# Side-chain chemistry at a minibinder interface with a NifU domain

A surface that mixes aromatic rings with charged side chains poses a chemical problem: a binder must cover nonpolar atoms while compensating any charges it strips of water. The target here, a bacterial NIF system FeS cluster assembly NifU N-terminal domain-containing protein, presented such a surface across helices, strands and loops.

Target sequence: MDLDPVTWFDEHFRNPRHAGSLPADDIDVGTGRVEDARSGDVTRLQVRIDKVSREILDARFKAYGCSFTIASASFITDLVIGRKMVSALAITLDEINEALSLPVTKRYCAELARDAMQLAVVDYETKQDAKAHVISEQNR

Starting 74-residue minibinder: SLRRKDAALLERLFVVFEEIRKEVRRKAIEEGEDDEDASMLTFPENMEIMRKSDNPEYRAMAKEYDRIEAELKQ

A model of the two together, with the target as the first chain:
Amino acid sequence: MDLDPVTWFDEHFRNPRHAGSLPADDIDVGTGRVEDARSGDVTRLQVRIDKVSREILDARFKAYGCSFTIASASFITDLVIGRKMVSALAITLDEINEALSLPVTKRYCAELARDAMQLAVVDYETKQDAKAHVISEQNR
Amino acid sequence: SLRRKDAALLERLFVVFEEIRKEVRRKAIEEGEDDEDASMLTFPENMEIMRKSDNPEYRAMAKEYDRIEAELKQ
């Protein structure tokens, strides 16, 4: 009998949280997709961010690759919900690596998750800037 | 041991998961749907497909996985 027969890695791989999609065309949804050229692993993250509070209201993922790629995507989506977007951007690779006990050869999976999160936030911000420009033009 | 049986079954499951992914992707292409999105399946999604499969080997593998996991929790 082991002290802890289920790790956070095993939980996120076997019972991933927040798998799925958000409507990518929604103005308040940002999407980030990253592919690792060497492995072909793909991580796609989507976040819905509140315009006023800048809080992540929902996060979803789809991922293809090894178990560590899936677990990393599941972990980061679970971690970021309820956070301000700036706090989510501050998540370090060490946080992911340590929480999931990633082997050295699989730490690139955490990079995919973090990079996808960063791209999702950038996509959201780009949509807000584009919306503000359209509204400004209409009010002229 | 049960952990070794679990690891051996997982290796076989991953082979089946790749076959499931190819078939799901093929059907999505035929239906004009986003084949990348459709084919990115989690572990439980793959297991549910196996449980409902017309292939009795896939159903048997899923039952064996469920039995081993239940015993490991004991």
């Amino acid at each position: 009998m082991d002290l802890d027969p289920v790790t956070w890695f095993d939980e996120h791989f076997r019972n991933p949280r927040h798998a799925g999609s958000l409507p990518a065309d929604d103005i308040d949804v940002g999407t980030g997709r990253v592919e690792d050229a060497r492995s072909g692993d793909v991580t796609r993250l989507q976040v819905r961010i509140d315009k006023v509070s800048r809080e992540i209201l929902d996060a979803r993922f789809k991922a293809y690759g090894c178990s560590f790629t899936i677990a990393s995507a599941s972990f980061i989506t679970d971690l970021v919900i309820g956070r301000k977007m700036v706090s989510a951007l501050a998540i370090t690779l060490d946080e992911i690596n340590e929480a999931l006990s990633l082997p050295v050869t699989k730490r690139y999976c955490a990079e995919l998750a973090r990079d996808a999160m960063q791209l999702a936030v950038v996509d959201y911000e780009t949509k807000q800037d584009a919306k503000a420009h359209v509204i400004s033009e209409q009010n002229r | 041991s049960l952990r070794r049986k679990d690891a051996a079954l997982l290796e076989r499951l991953f082979v089946v998961f790749e076959e499931i992914r190819k078939e799901v992707r093929r059907k999505a292409i035929e239906e004009g749907e986003d084949d990348e999105d459709a084919s990115m399946l989690t572990f439980p999604e793959n297991m549910e497909i196996m449980r409902k499969s017309d292939n009795p080997e896939y159903r048997a593998m899923a039952k064996e996985y469920d039995r081993i996991e239940a015993e490991l929790k004991q």

All structures and effects were computed, and none was measured experimentally. Each step was compared with the reference, the best design up to that point.

## The binder loop and the target strands

Step 1 put valine in place of loop residue Asp37 and glutamine in place of Glu69 in helix 3, and the prediction was a gain in affinity. Asp37 had formed salt bridges with target Arg44 and Lys62, whereas valine packed against both and against Val42 and Ala63. Position 69 lost its salt bridge to target Arg14, and the pose shifted, letting binder Arg21 hydrogen-bond to the backbone of target Gly65. Nonpolar packing may have suited these strands, although neither substitution was isolated. Both were carried forward.

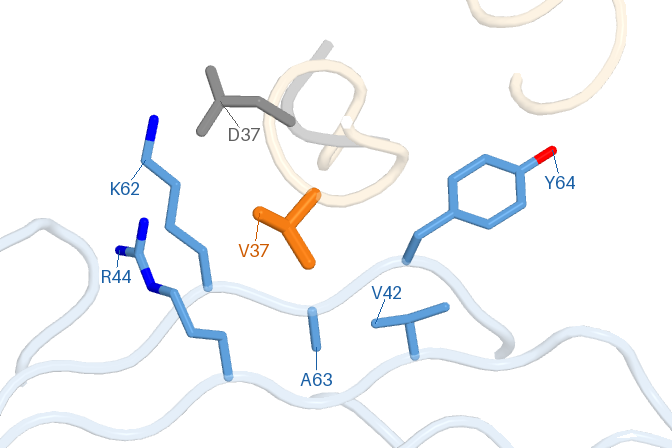
Valine in place of Asp37 near target Val42, Arg44, Lys62 and Ala63, with the old binder laid onto the new pose (old side chain gray, new orange, target residues blue). Each close-up shows one of several predicted models, with close polar atoms joined by dashes; the text counts only contacts that most of the models share.

In step 2, phenylalanine in place of loop residue Met40 compromised predicted affinity. The ring kept methionine's contacts with target Phe61, Lys62 and Ala63 and reached Ile70, but binder Leu10 lost target Phe13 and binder Arg21 lost target Gly65. Accommodating a rigid ring may have cost contacts elsewhere.

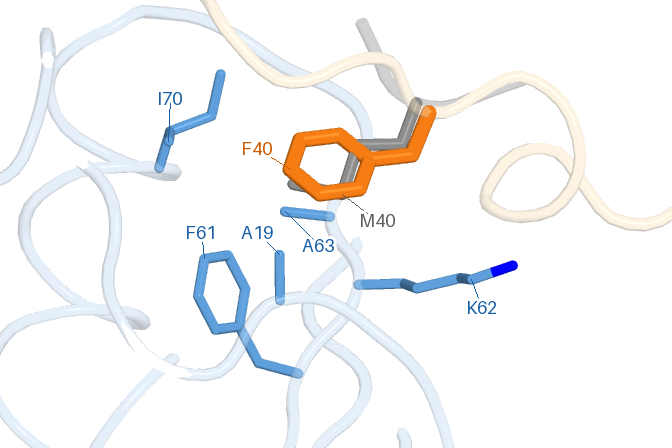
Phenylalanine in place of Met40, near target Phe61, Lys62, Ala63 and Ile70.

Step 3 concerned leucine in place of loop residue Ser39, which greatly worsened modelled binding. Serine had rested against target Tyr64, and the variant could not be placed reliably, perhaps because there was little room for a larger side chain.

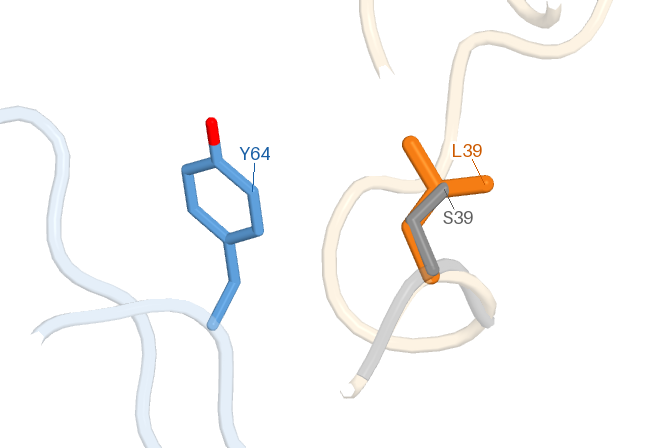
Leucine in place of Ser39, beside target Tyr64.

Given phenylalanine in place of Ser39 in step 4, the binder was expected to bind worse. Both side chains lay against target Tyr64, so the contacts did not explain the loss. Serine was retained.

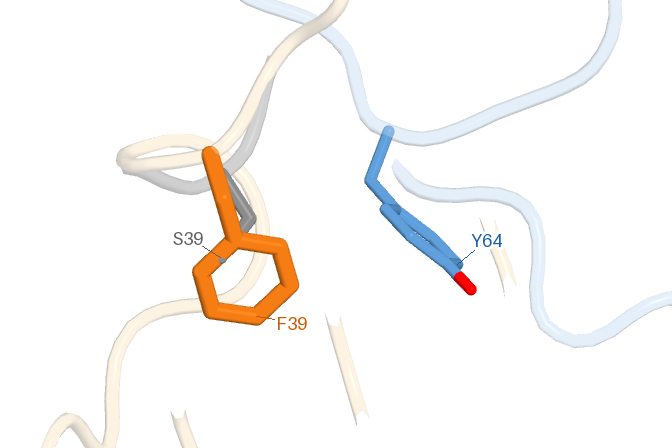
Phenylalanine in place of Ser39, beside target Tyr64.

## Helix 1 and the binder loop

Arginine in place of Phe14 in helix 1, step 5, seemed to help predicted binding. Phenylalanine had touched target Phe13 and Phe68, while arginine lay against Phe13 and Ser67. Binder Phe17 also gained target Phe13, and binder Glu18 reached target Cys66. Arginine's long stem and polar tip plausibly suited this boundary between aromatic and polar surface. This variant became the reference.

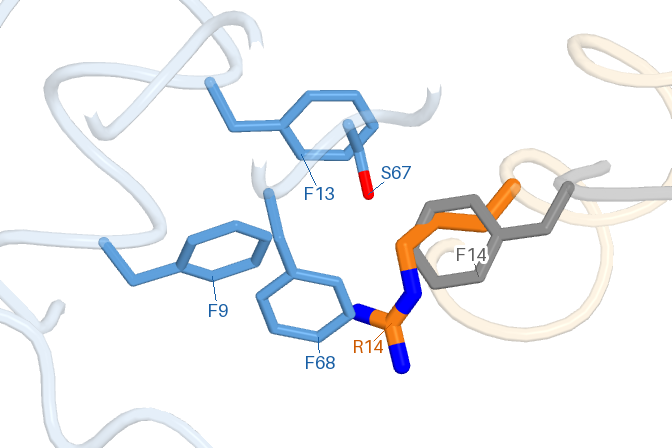
Arginine in place of Phe14, near target Phe9, Phe13, Ser67 and Phe68.

For step 6, isoleucine in place of Phe17 in helix 1 and glutamate in place of loop residue Asp35, the prediction was a large loss in affinity. Phe17 had packed against target Phe13 and Asp35 had paired with target Arg33, but neither replacement held a lasting contact. The pose moved, and binder Arg14 left target Phe13 and Ser67. Either substitution could have been responsible, although each preserved its broad chemical class.

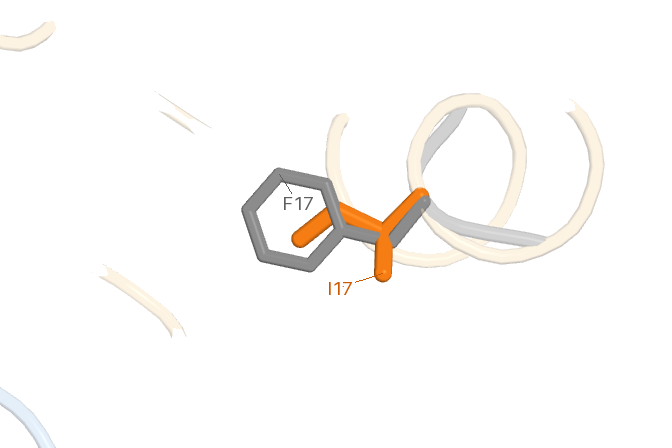
Isoleucine in place of Phe17, with the old binder laid onto the new pose and no target residue close enough to draw.

In step 7, phenylalanine in place of Met40, now on the newer reference, severely compromised computed affinity. The ring exchanged target Phe61 for Val42 and Tyr64 as the pose shifted, and binder Arg14 and Phe17 both lost target Phe13. As in step 2, a ring in the loop apparently disturbed helix 1.

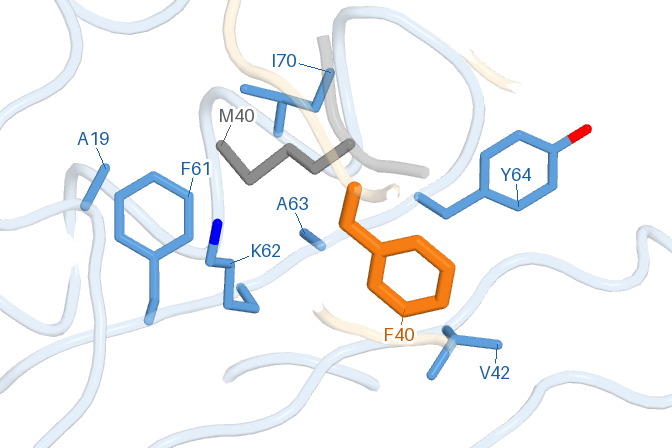
Phenylalanine in place of Met40, near target Val42, Phe61, Lys62, Ala63 and Tyr64.

Step 8 revisited leucine in place of Ser39, which worsened predicted binding. Leucine only grazed target Tyr64, where serine had packed, so added hydrophobic bulk brought no closer fit.

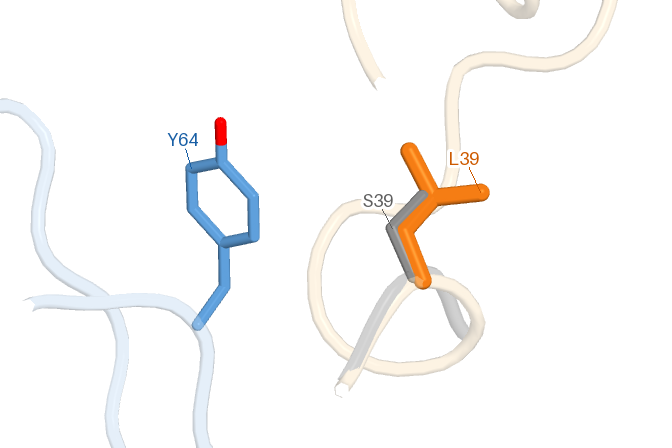
Leucine in place of Ser39, with target Tyr64.

With phenylalanine in place of Arg21 in helix 1, step 9, the binder was expected to bind far worse. Arginine had hydrogen-bonded to target Tyr64 and the Gly65 backbone. The phenyl ring, unable to donate such bonds, found no stable partner, and in the altered pose binder Arg14 and Phe17 lost target Phe13. Those hydrogen bonds may have helped position the helix.

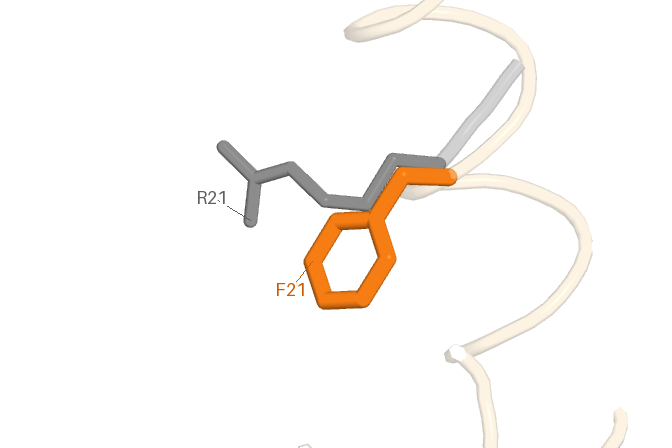
Phenylalanine in place of Arg21, with the old binder laid onto the new pose and no target residue within drawing range.

Serine in place of loop residue Leu41, step 10, appeared to help modelled binding and was carried forward. Both residues merely brushed target Ile70, leaving the gain unexplained by contacts. A small polar side chain may simply have suited the loop better.

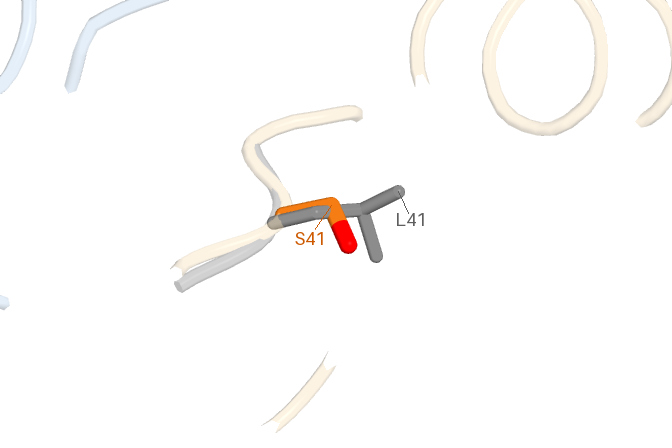
Serine in place of Leu41, with no target residue near enough to draw.

Step 11 put glutamate in place of Asp6 and lysine in place of Leu10, both in helix 1, and the prediction was a steep loss in affinity. Asp6 had formed a salt bridge with target Arg14, and Leu10 had packed against it. No dependable pose emerged. Lysine may have been repelled by that arginine, but its effect was not separated from glutamate's.

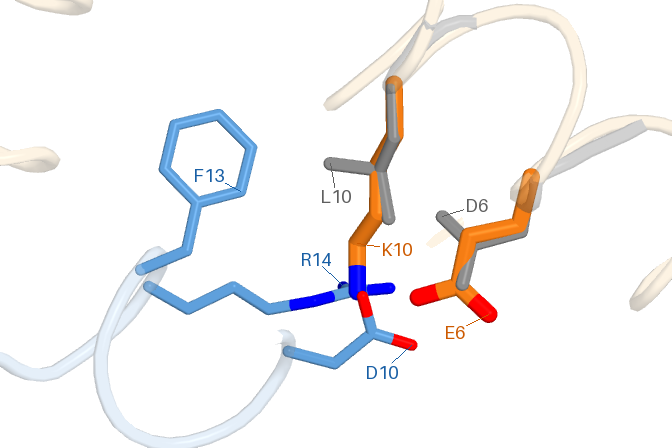
Lysine in place of Leu10 and glutamate in place of Asp6, laid onto the earlier pose near target Asp10, Phe13 and Arg14.

In step 12, glutamine in place of Lys22 and lysine in place of Arg25, further along helix 1, sharply reduced predicted affinity. Position 22 still skimmed target Tyr64 and position 25 still packed against it. Binder Arg14 lost target Ser67, but this hardly explained so large an effect.

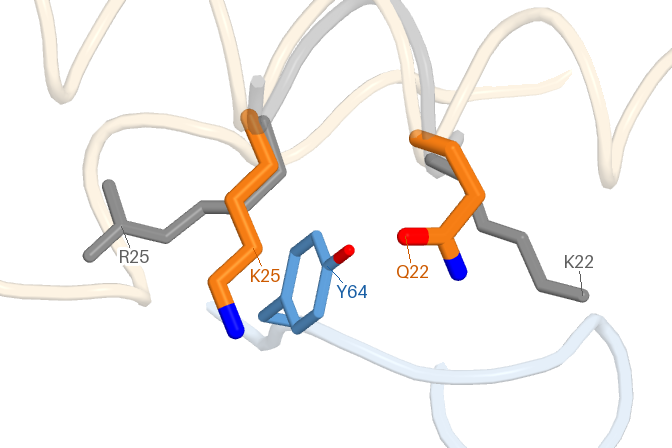
Lysine in place of Arg25 and glutamine in place of Lys22, beside target Tyr64.

Step 13 concerned aspartate in place of loop residue Val37 and lysine in place of Arg51 in helix 2, which together greatly worsened computed binding. Valine had covered target Val42, Arg44, Lys62 and Ala63, whereas Arg51 had no persistent contact. The variant's placement was uncertain. Together with step 1, this suggested a preference for nonpolar packing at position 37, without isolating it.

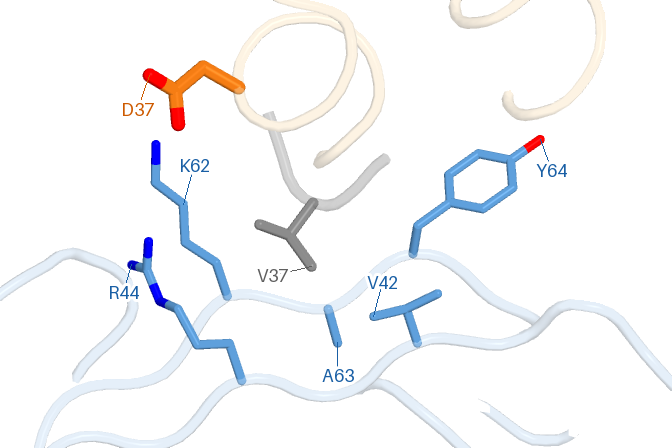
Aspartate in place of Val37, laid onto the earlier pose near target Val42, Arg44, Lys62 and Ala63.

Given serine in place of Arg14 and lysine in place of Phe17 in step 14, the binder was expected to bind much worse. Binder Arg14 had by then contacted target Phe9, Phe13, Ser67 and Phe68, with binder Phe17 also against Phe13. No reliable pose was found, plausibly because shortening one side chain and charging the other removed much of helix 1's cover for this aromatic patch.

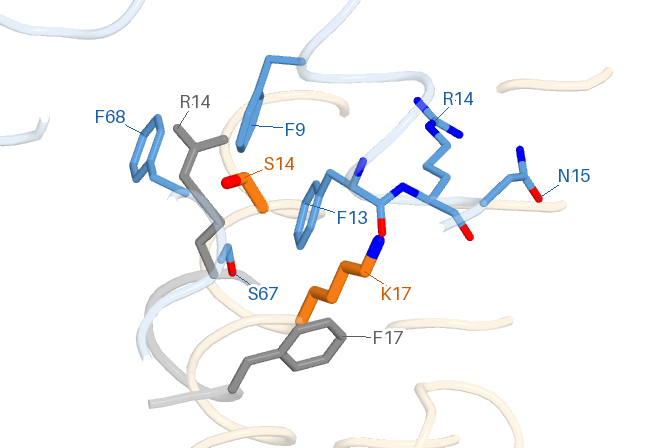
Serine in place of Arg14 and lysine in place of Phe17, laid onto the earlier pose near target Phe9, Phe13, Ser67 and Phe68.

## The charged rim and the binder loop

Step 15, leucine in place of Asp6 in helix 1 and aspartate in place of Gln69 in helix 3, seemed to help predicted binding. In the reference, target Arg14 had made a salt bridge with Asp6 and a hydrogen bond with Gln69. Both replacements touched it only lightly, while binder Tyr65 gained packing against it. That packing may have outweighed the lost polar bonds, though neither substitution could be credited alone. Both entered the reference.

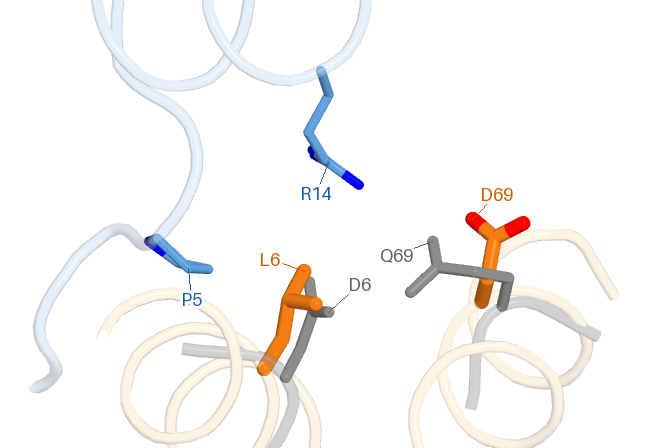
Aspartate in place of Gln69 and leucine in place of Asp6, with target Pro5 and Arg14.

For step 16, asparagine in place of Arg3 in helix 1, the prediction was no real difference in affinity. Either residue lay against target Pro5, suggesting that this contact needed no charge. Binder Tyr65 lost its packing against target Arg14 without evident cost, which weakened the explanation for step 15. The reference kept Arg3.

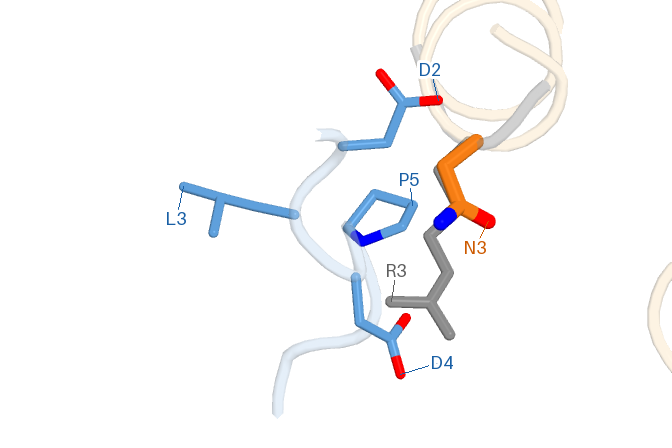
Asparagine in place of Arg3, near target Asp2, Leu3, Asp4 and Pro5.

In step 17, aspartate in place of Arg4 in helix 1 and tyrosine in place of loop residue Asp35 severely compromised modelled affinity. Their respective salt bridges to target Asp2 and Arg33 disappeared: aspartate held no lasting contact, and tyrosine only grazed target Arg33 and Val42. Binder Val37 also lost target Val42. Lost charge pairing at either site was a plausible cause.

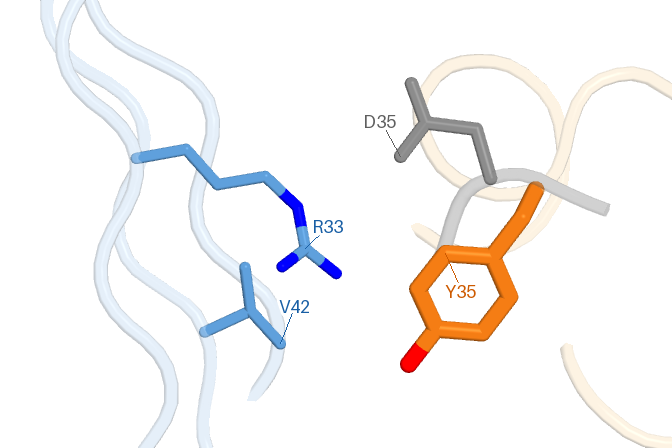
Tyrosine in place of Asp35, near target Arg33 and Val42.

Step 18 returned to phenylalanine in place of Ser39, which greatly worsened predicted binding. Contact with target Tyr64 persisted, but binder Glu36 lost that tyrosine, binder Val37 lost target Ala63, and binder Arg4 lost its salt bridge to target Asp2. The ring may have displaced its loop neighbours, and serine was retained.

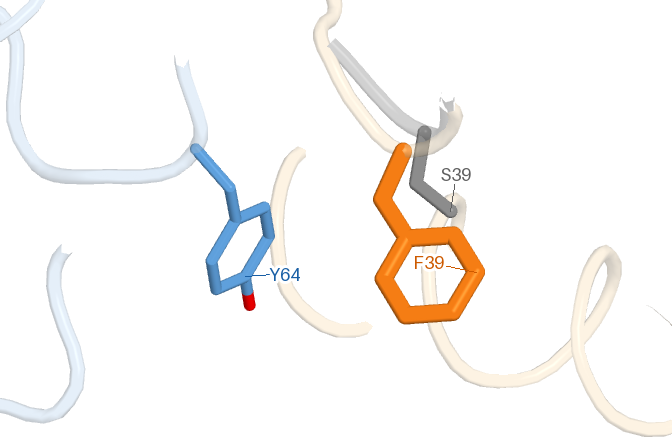
Phenylalanine in place of Ser39, with target Tyr64.

## The interface as a whole

The best design came from step 15 and was predicted, with a confidently modelled interface, to bind far better than the start. It differed from the start at Leu6, Arg14, Val37, Ser41 and Asp69.

Final sequence: SLRRKLAALLERLRVVFEEIRKEVRRKAIEEGEDDEVASMSTFPENMEIMRKSDNPEYRAMAKEYDRIDAELKQ

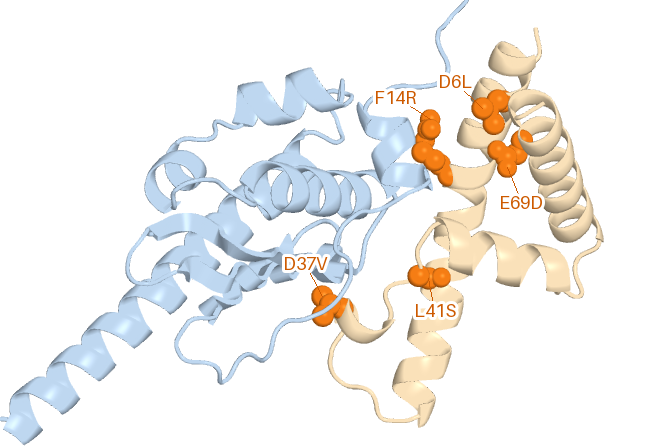
The final complex, with the target pale blue, the binder pale orange and side chains that differ from the start as orange spheres.

The predictions favored a binder that engaged the target's aromatic helical patch and its strands together. On helix 1, this meant arginine at position 14 against target Phe13 and Ser67, and a hydrogen-bonding arginine at 21 beside target Tyr64 and Gly65. In the loop, it meant small serine at 39, flexible methionine at 40 and serine over leucine at 41.

Paired substitutions gave less direct support to compact, nonpolar valine at binder position 37, leucine at 10, an aromatic ring at 17 and arginine at 25, and to binder Arg4 and Asp35 opposite target Asp2 and Arg33. Salt bridges to target Arg14 appeared dispensable, and binder position 3 tolerated asparagine. The predictions disfavored bulk at 39, phenylalanine at 21 or 40 and, less certainly, aspartate at 37, as well as new loop contacts gained at the expense of those made by helix 1.